Engineer: The target is the Cwf19-like C-terminal domain-containing protein from a Gracilibacteria bacterium.

Target sequence: MINLGTREEYHKKLNGKERYGLEDCPFCTNIKEQEGHIIWKGKCWYIMHNMYPYSGNEKHLMAIPYTHKKCYLDLSDEEILDFKNVNIFLKEFFGEDNYFSCLRETIANRSVEHLHYHYIPGKLKGKYLRKMLMDQGFPIKEEL

Starting minibinder: QYITKEELKELRDYVENEPVSSMSDVNRLIHALNREMGSEFFKAFEDFEDKNPEPSDKEAKDFMRDWLKKHGGKYVKKGQ

Predicted complex (target, then binder):
């Protein structure tokens, strides 16, 4: 079983800082410490379990470029092309399971500056998944 | 992969005794079961919502309690 934390533990780990940047990045300087959570390594990207998933679900994954990139347009041509391989793996990993993907594109909308795509299991029609995403700041209607 | 008998009892007690007055309360229970039971529980809960769209918070708690009663023992490593 993958060792996963809670959102409360993540916010405690942040210890009041607004976000991780280049000098304290968990996705480029601490990759060895996350090795047990990495499930795929490609040419330009790696995929890992989110260590603090929104729902405790081990299938909440992130795709992360090795190089500290901030925004989509900072990606190299090679990184963009290799992103297809990321999605080939993800399709195999999820199989018939429902999931969606998202990118918090602007720095102000995420707690880690290093670019990372989320892959979150579930159906967006689900009552409790909607509430959970609202709690993470997604603009989803709470009304049932 | 596995939890202790004590951890299972604590989880069952938590689900049984935690008052549920909001969706956030239910989501805390879902988070706990996802962490301890993994994707088997998550798939079961998704199926429950497919068959029971927009369940009440009580219905969701009852499902989790019943699921944990029926399936929780599979996650305890047996003494050999």
């Amino acid at each position: 079983m993958i060792n996963l934390g809670t959102r409360e533990e993540y916010h405690k780990k942040l210890n009041g800082k607004e976000r991780y940047g280049l000098e304290d990045c968990p996705f480029c300087t601490n990759i060895k410490e996350q090795e047990g959570h990495i499930i795929w390594k490609g040419k330009c990207w790696y995929i890992m379990h989110n260590m603090y998933p929104y729902s405790g679900n081990e299938k909440h994954l992130m795709a992360i470029p090795y190089t500290h990139k901030k925004c989509y347009l900072d990606l190299s041509d090679e990184e963009i092309l290799d992103f297809k391989n990321v999605n080939i793996f993800l399709k195999e990993f999820f199989g018939e399971d429902n999931y969606f993907s998202c990118l918090r594109e602007t720095i102000a909308n995420r707690s880690v500056e290093h670019l990372h795509y989320h892959y979150i299991p579930g159906k967006l029609k689900g009552k409790y998944l909607r509430k959970m995403l609202m709690d993470q700041g997604f603009p989803i209607k709470e009304e049932l | 992969q596995y939890i202790t008998k004590e951890e299972l009892k604590e989880l069952r007690d938590y689900v049984e005794n935690e008052p549920v007055s909001s969706m956030s309360d239910v989501n805390r229970l879902i988070h706990a079961l996802n962490r301890e039971m993994g994707s088997e529980f998550f798939k079961a809960f998704e199926d429950f919502e497919d068959k029971n769209p927009e369940p009440s918070d009580k219905e969701a708690k009852d499902f989790m309690r019943d699921w944990l009663k029926k399936h929780g023992g599979k996650y305890v490593k047996k003494g050999q």

All structures and binding effects here are predicted by computation, not measured in a laboratory.

The first candidate changes the binder's N to V at position 27, in helix 2, and P to V at loop position 55. How does it fare?

Analyst: It ranks better and becomes the working design. V27 trades asparagine's hydrogen bond to the backbone of target Y128 for packing against target K131 and M132, whose greasy stretches plausibly suit valine. V55 keeps the backbone hydrogen bond to target K127. Neither substitution can be credited alone.

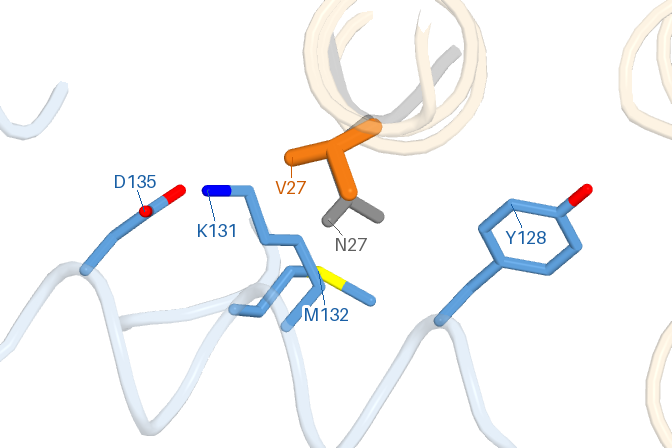
N to V at position 27 near target Y128, K131 and M132, with the old side chain gray, the new one orange and target residues blue. Each close-up shows one of several predicted models, with close polar atoms joined by dashes; only those that persist from model to model count as bonds in the text.

Engineer: What about R to T at position 35, S to A at 56 and A to Y at 60?

Analyst: This ranks far worse, with no reliable placement on the target. Binder R35 and S56 had only marginal contacts, but A60, in helix 4, lay against target Y128, where a tyrosine may be too bulky.

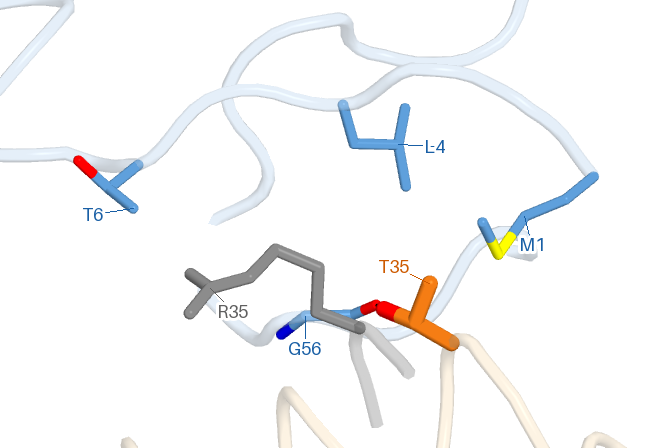
R to T at position 35, near target L4, T6 and G56.

Engineer: And V to L at position 27, with V to A at 55?

Analyst: That comes out behind in the prediction. L27 adds contact with target Y128 and A55 keeps the backbone bond, but binder I30 and H31 lose touch with target M132. The longer leucine may displace its neighbours.

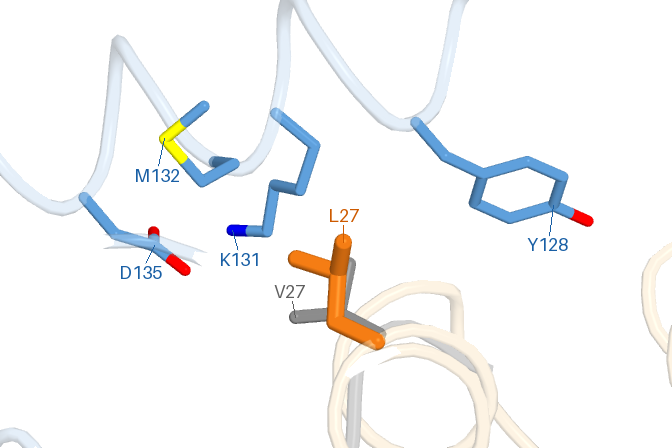
V to L at position 27, beside target Y128, K131 and M132.

Engineer: Next is E to R at position 49, in helix 3, with D to E at 57.

Analyst: A much weaker binder is expected, and its position is uncertain. Binder E49 hydrogen-bonded to the backbone of target K127, and D57 to target Y128. Arginine brings positive charge toward a lysine-rich surface, while glutamate's extra length may spoil the other bond.

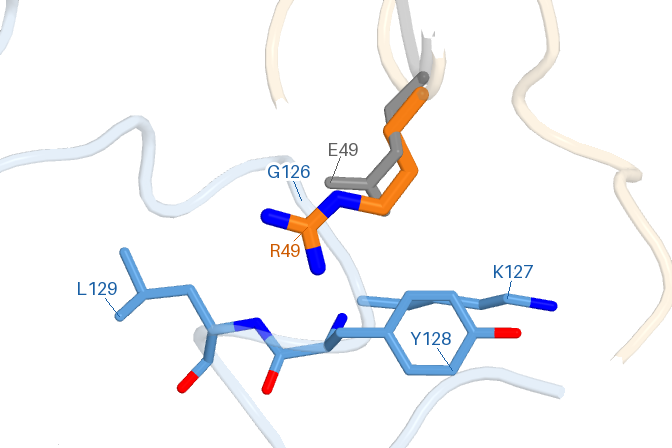
E to R at position 49, overlaid on the working design's pose near target G126, K127 and Y128.

Engineer: How about I to M at position 30 and R to L at 35?

Analyst: It falls far behind in the prediction, without a dependable binding arrangement. Binder I30 rested against target Y128 and M132, and flexible methionine may fill that space less well. R35's faint contacts offer little explanation.

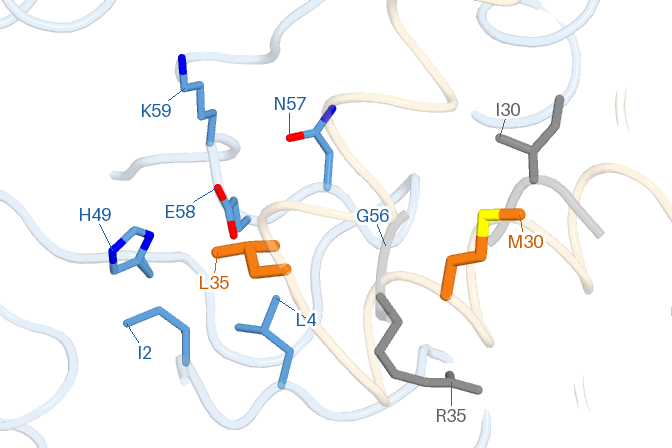
R to L at position 35 and I to M at 30, overlaid on the working design's pose near target L4, G56 and N57.

Engineer: Suppose we take I to K at position 30 and D to V at 57?

Analyst: The candidate ranks worse. K30 only grazes target Y128 and leaves M132, suggesting that a charge is ill suited to this hydrophobic patch. V57 has a backbone hydrogen bond to target Y128, but no carboxylate to offer.

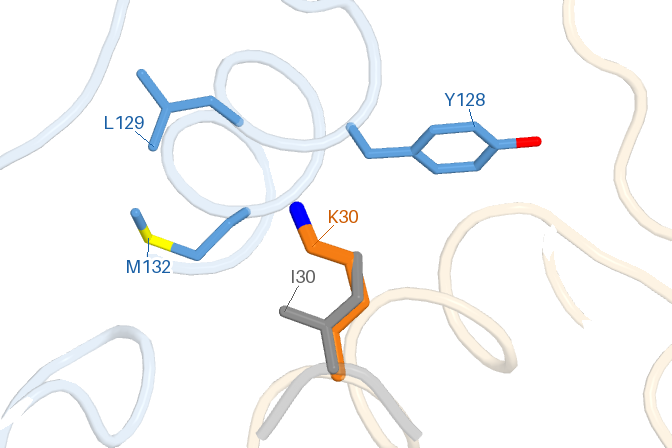
I to K at position 30, by target Y128, L129 and M132.

Engineer: What does M to F at position 23 do, alongside E to R at 49?

Analyst: The pair is expected to bind much more weakly, and no trustworthy pose emerges. Binder M23, in helix 2, nestled among target K127, Y128, K131 and E142, where a rigid ring may fit poorly. Arginine at 49 is again a suspect.

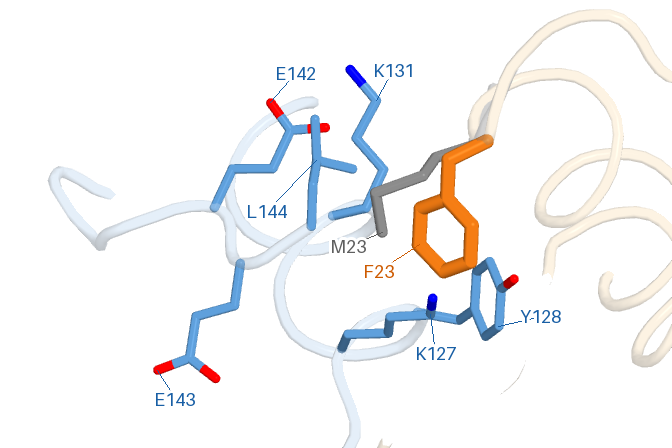
M to F at position 23, overlaid on the working design's pose among target K127, Y128, K131 and E142.

Engineer: And M to Y at position 23, with V to Q at 55?

Analyst: That ranks far worse. Y23 gains a hydrogen bond to target E142 but loses contact with K127, and Q55 loses the backbone bond to that same lysine. The new bond apparently cannot make up for those losses.

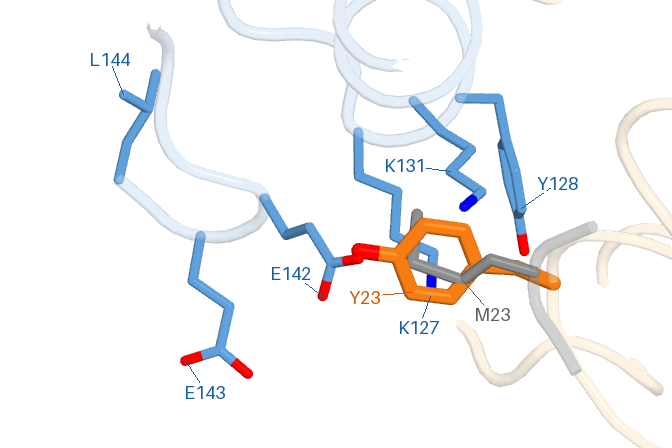
M to Y at position 23, near target K127, K131 and E142.

Engineer: In helix 3, what about S to D at position 39 and K to L at 43?

Analyst: This comes out ahead in the prediction, and both substitutions enter the working design. D39 forms a salt bridge with target K59, though it sits near the like-charged target D97. L43 gives up lysine's salt bridge to D97. Less positive charge near K59 may help, but the effects aren't separated.

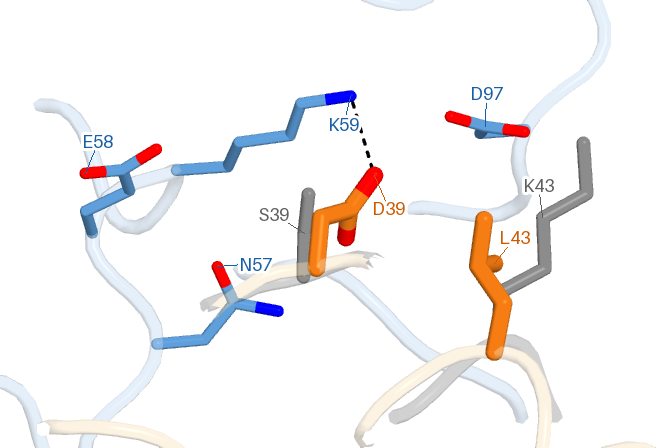
S to D at position 39 and K to L at 43, near target K59 and D97.

Engineer: Now Q to N at position 1 and D to L at 57?

Analyst: A weaker binder is expected. Either residue at position 1 merely brushes the target's N-terminus. L57 still touches target Y128 but loses the hydrogen bond, which seems the likelier cost.

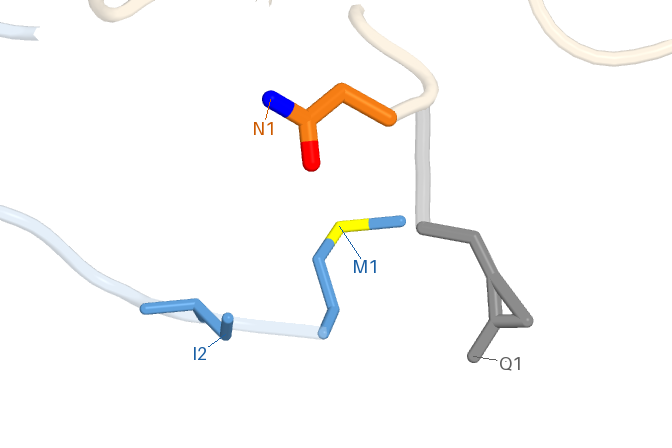
Q to N at position 1, beside target M1 and I2.

Engineer: What happens with E to R at position 36 and E to T at 46?

Analyst: It ranks worse. Position 36 stays at the fringe, near target M1. Binder E46 lay along target K123 and hydrogen-bonded to its backbone, whereas T46 makes no lasting contact, probably because it is too short.

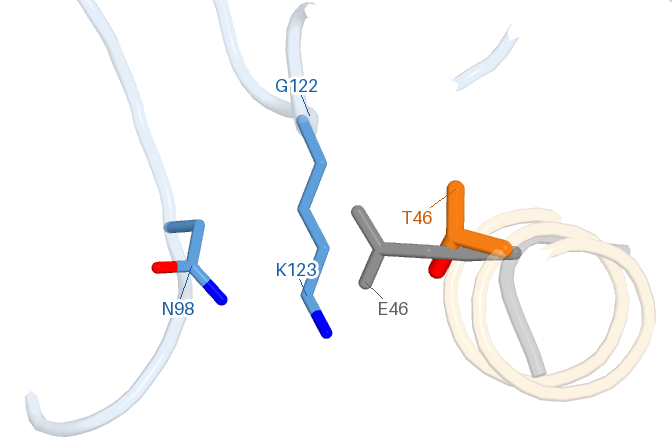
E to T at position 46, near target N98, G122 and K123.

Engineer: And E to N at position 46, with V to T at 55?

Analyst: This comes out behind in the prediction too. T55 preserves the backbone bond to target K127, but N46 loses target K123 and only skims G122. Reach again appears to matter.

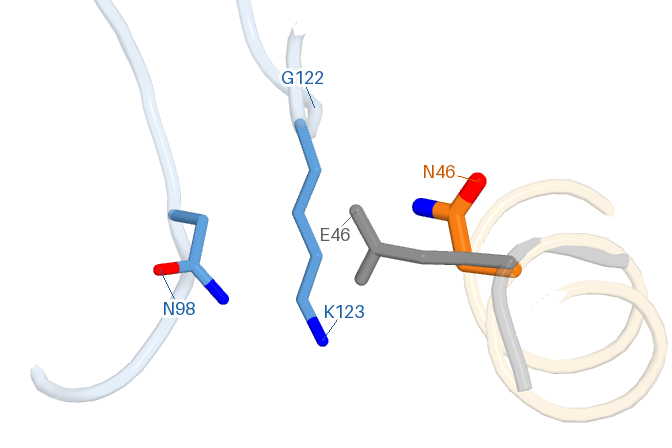
E to N at position 46, near target N98, G122 and K123.

Engineer: Take N to S at position 34, E to L at 49 and D to W at 50.

Analyst: Predicted binding is much weaker. S34 loses the hydrogen bond to the backbone of target S55, and L49 the one to target K127. W50 touches target K123 but cannot keep the salt bridge. New hydrophobic contact seems a poor exchange for these polar links.

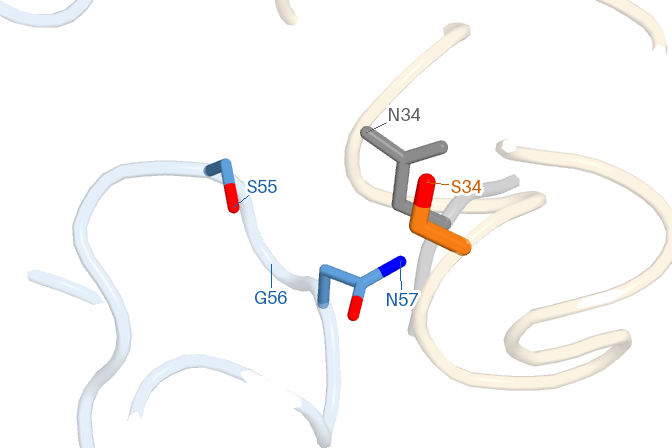
N to S at position 34, by target S55, G56 and N57.

Engineer: How do V to I at position 27, I to M at 30 and E to D at 46 fare?

Analyst: Together they rank far worse. I27 and M30 keep the same target neighbours, and D46 swaps the hydrogen bond to target K123's backbone for a salt bridge. Binder H31 and R35 lose bonds to the backbone of target G56, but the contacts don't readily explain so large a drop.

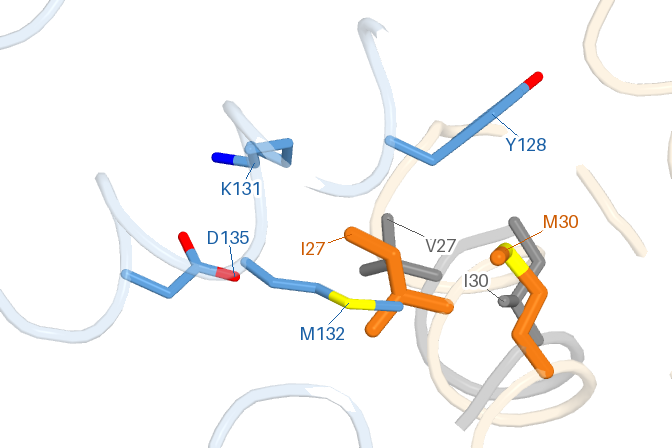
V to I at position 27 and I to M at 30, beside target Y128, K131 and M132.

Engineer: What about E to T at position 49, V to I at 55 and A to T at 60?

Analyst: The prediction puts it behind. I55 keeps its backbone bond and T60 adds a hydrogen bond to target Y128, but T49 loses hold of target G126 and K127. That loss may outweigh the gain.

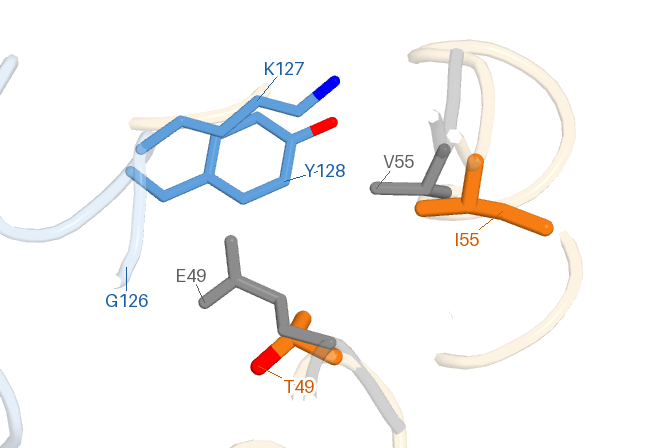
E to T at position 49 and V to I at 55, near target G126, K127 and Y128.

Engineer: And D to S at position 39, F to W at 42 and V to P at 55?

Analyst: This is expected to be a stronger binder, and it becomes the working design. W42 keeps contact with target N57 and P121, reaches L129 and hydrogen-bonds to P121's backbone, something phenylalanine's ring cannot do. The restored S39 gives up the salt bridge but hydrogen-bonds to target N57 and E58. The restored P55 leans on target K127 while keeping the backbone bond. All may contribute.

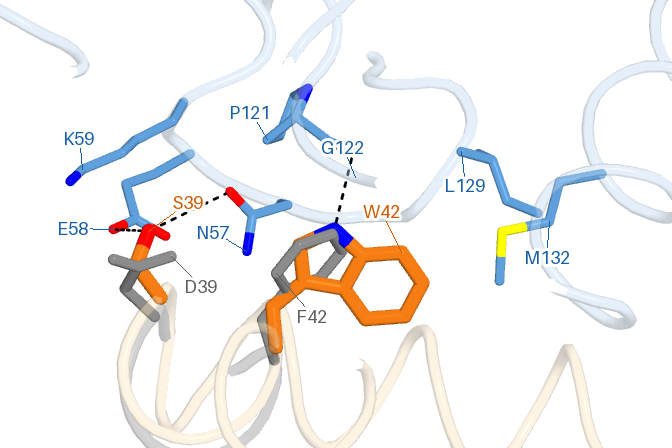
F to W at position 42 and D to S at 39, among target N57, E58, P121 and L129.

Engineer: Then W to Y at position 42, with E to T at 46?

Analyst: It ranks far worse. Y42 keeps the bond to target P121 but no longer reaches L129, and T46 loses target N98 and K123. Binder N34 and S39 also lose their hydrogen bonds to target N57, so the smaller side chains may loosen this whole region.

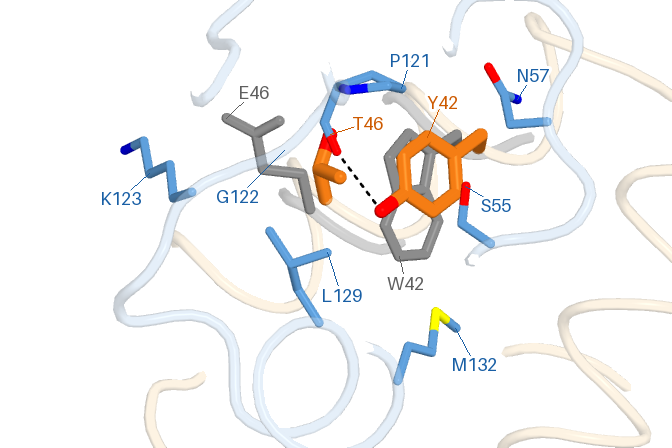
W to Y at position 42 and E to T at 46, near target P121, K123 and L129.

Engineer: What of M to F at position 23, R to K at 35 and D to V at 57?

Analyst: They come out far behind in the prediction. F23 exchanges target K131 and E142 for L144, and K35 loses the hydrogen bond to the backbone of target L4. V57 forfeits both the salt bridge to target K127 and the bond to Y128.

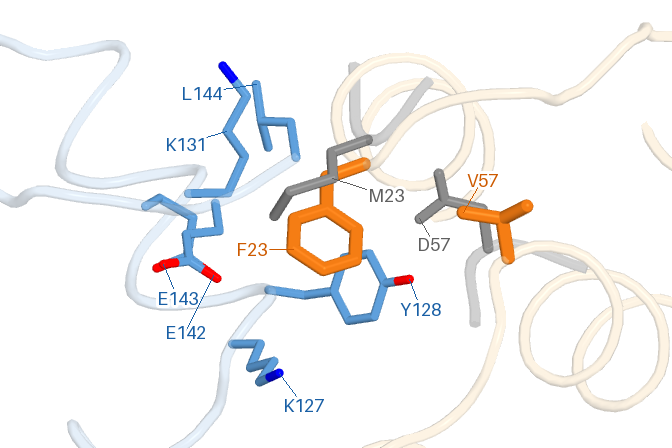
M to F at position 23 and D to V at 57, near target K127, Y128 and L144.

Engineer: Which design is best overall?

Analyst: The one that carries V27, W42 and L43 as its only differences from the start. It ranks far better than the starting design, and its interface is predicted with confidence.

Final sequence: QYITKEELKELRDYVENEPVSSMSDVVRLIHALNREMGSEFWLAFEDFEDKNPEPSDKEAKDFMRDWLKKHGGKYVKKGQ

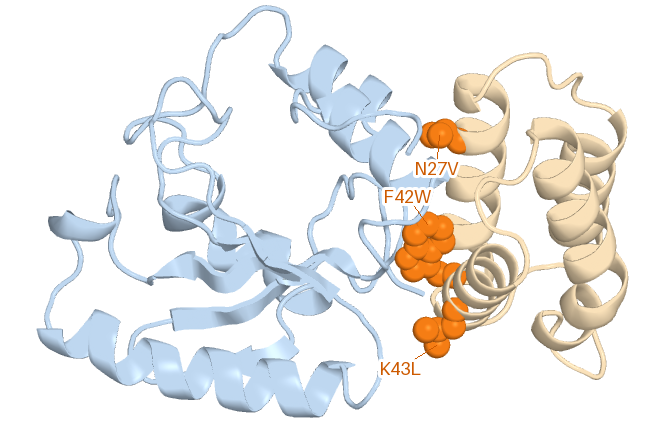
The final complex, with the target pale blue, the binder pale orange and side chains that differ from the start as orange spheres.

Engineer: So what does this target want from a binder?

Analyst: The predictions favor a snug hydrophobic surface against the target helix bearing Y128, K131 and M132. The binder supplies flexible M23, branched V26, V27 and I30, aromatic F45 and small A60. Nearby, tryptophan at binder position 42 combines bulk against target L129 with a hydrogen bond to P121's backbone.

Around that core, they favor acidic binder residues: long glutamates at 46 and 49, with D50, E54 and D57 pairing with target K123, R130 and K127, respectively. Binder H31, N34 and S39 hydrogen-bond to the target loop from Y54 to E58, while R35 bonds to the backbone of target L4 and P55 to K127.

Substitutions always came in groups, so single-position lessons are inferences. With that caveat, the predictions argue against aromatic rings at binder positions 23 and 60, larger residues at 27, methionine or lysine at 30, shorter side chains at 46, and replacing R35, E49 or D57.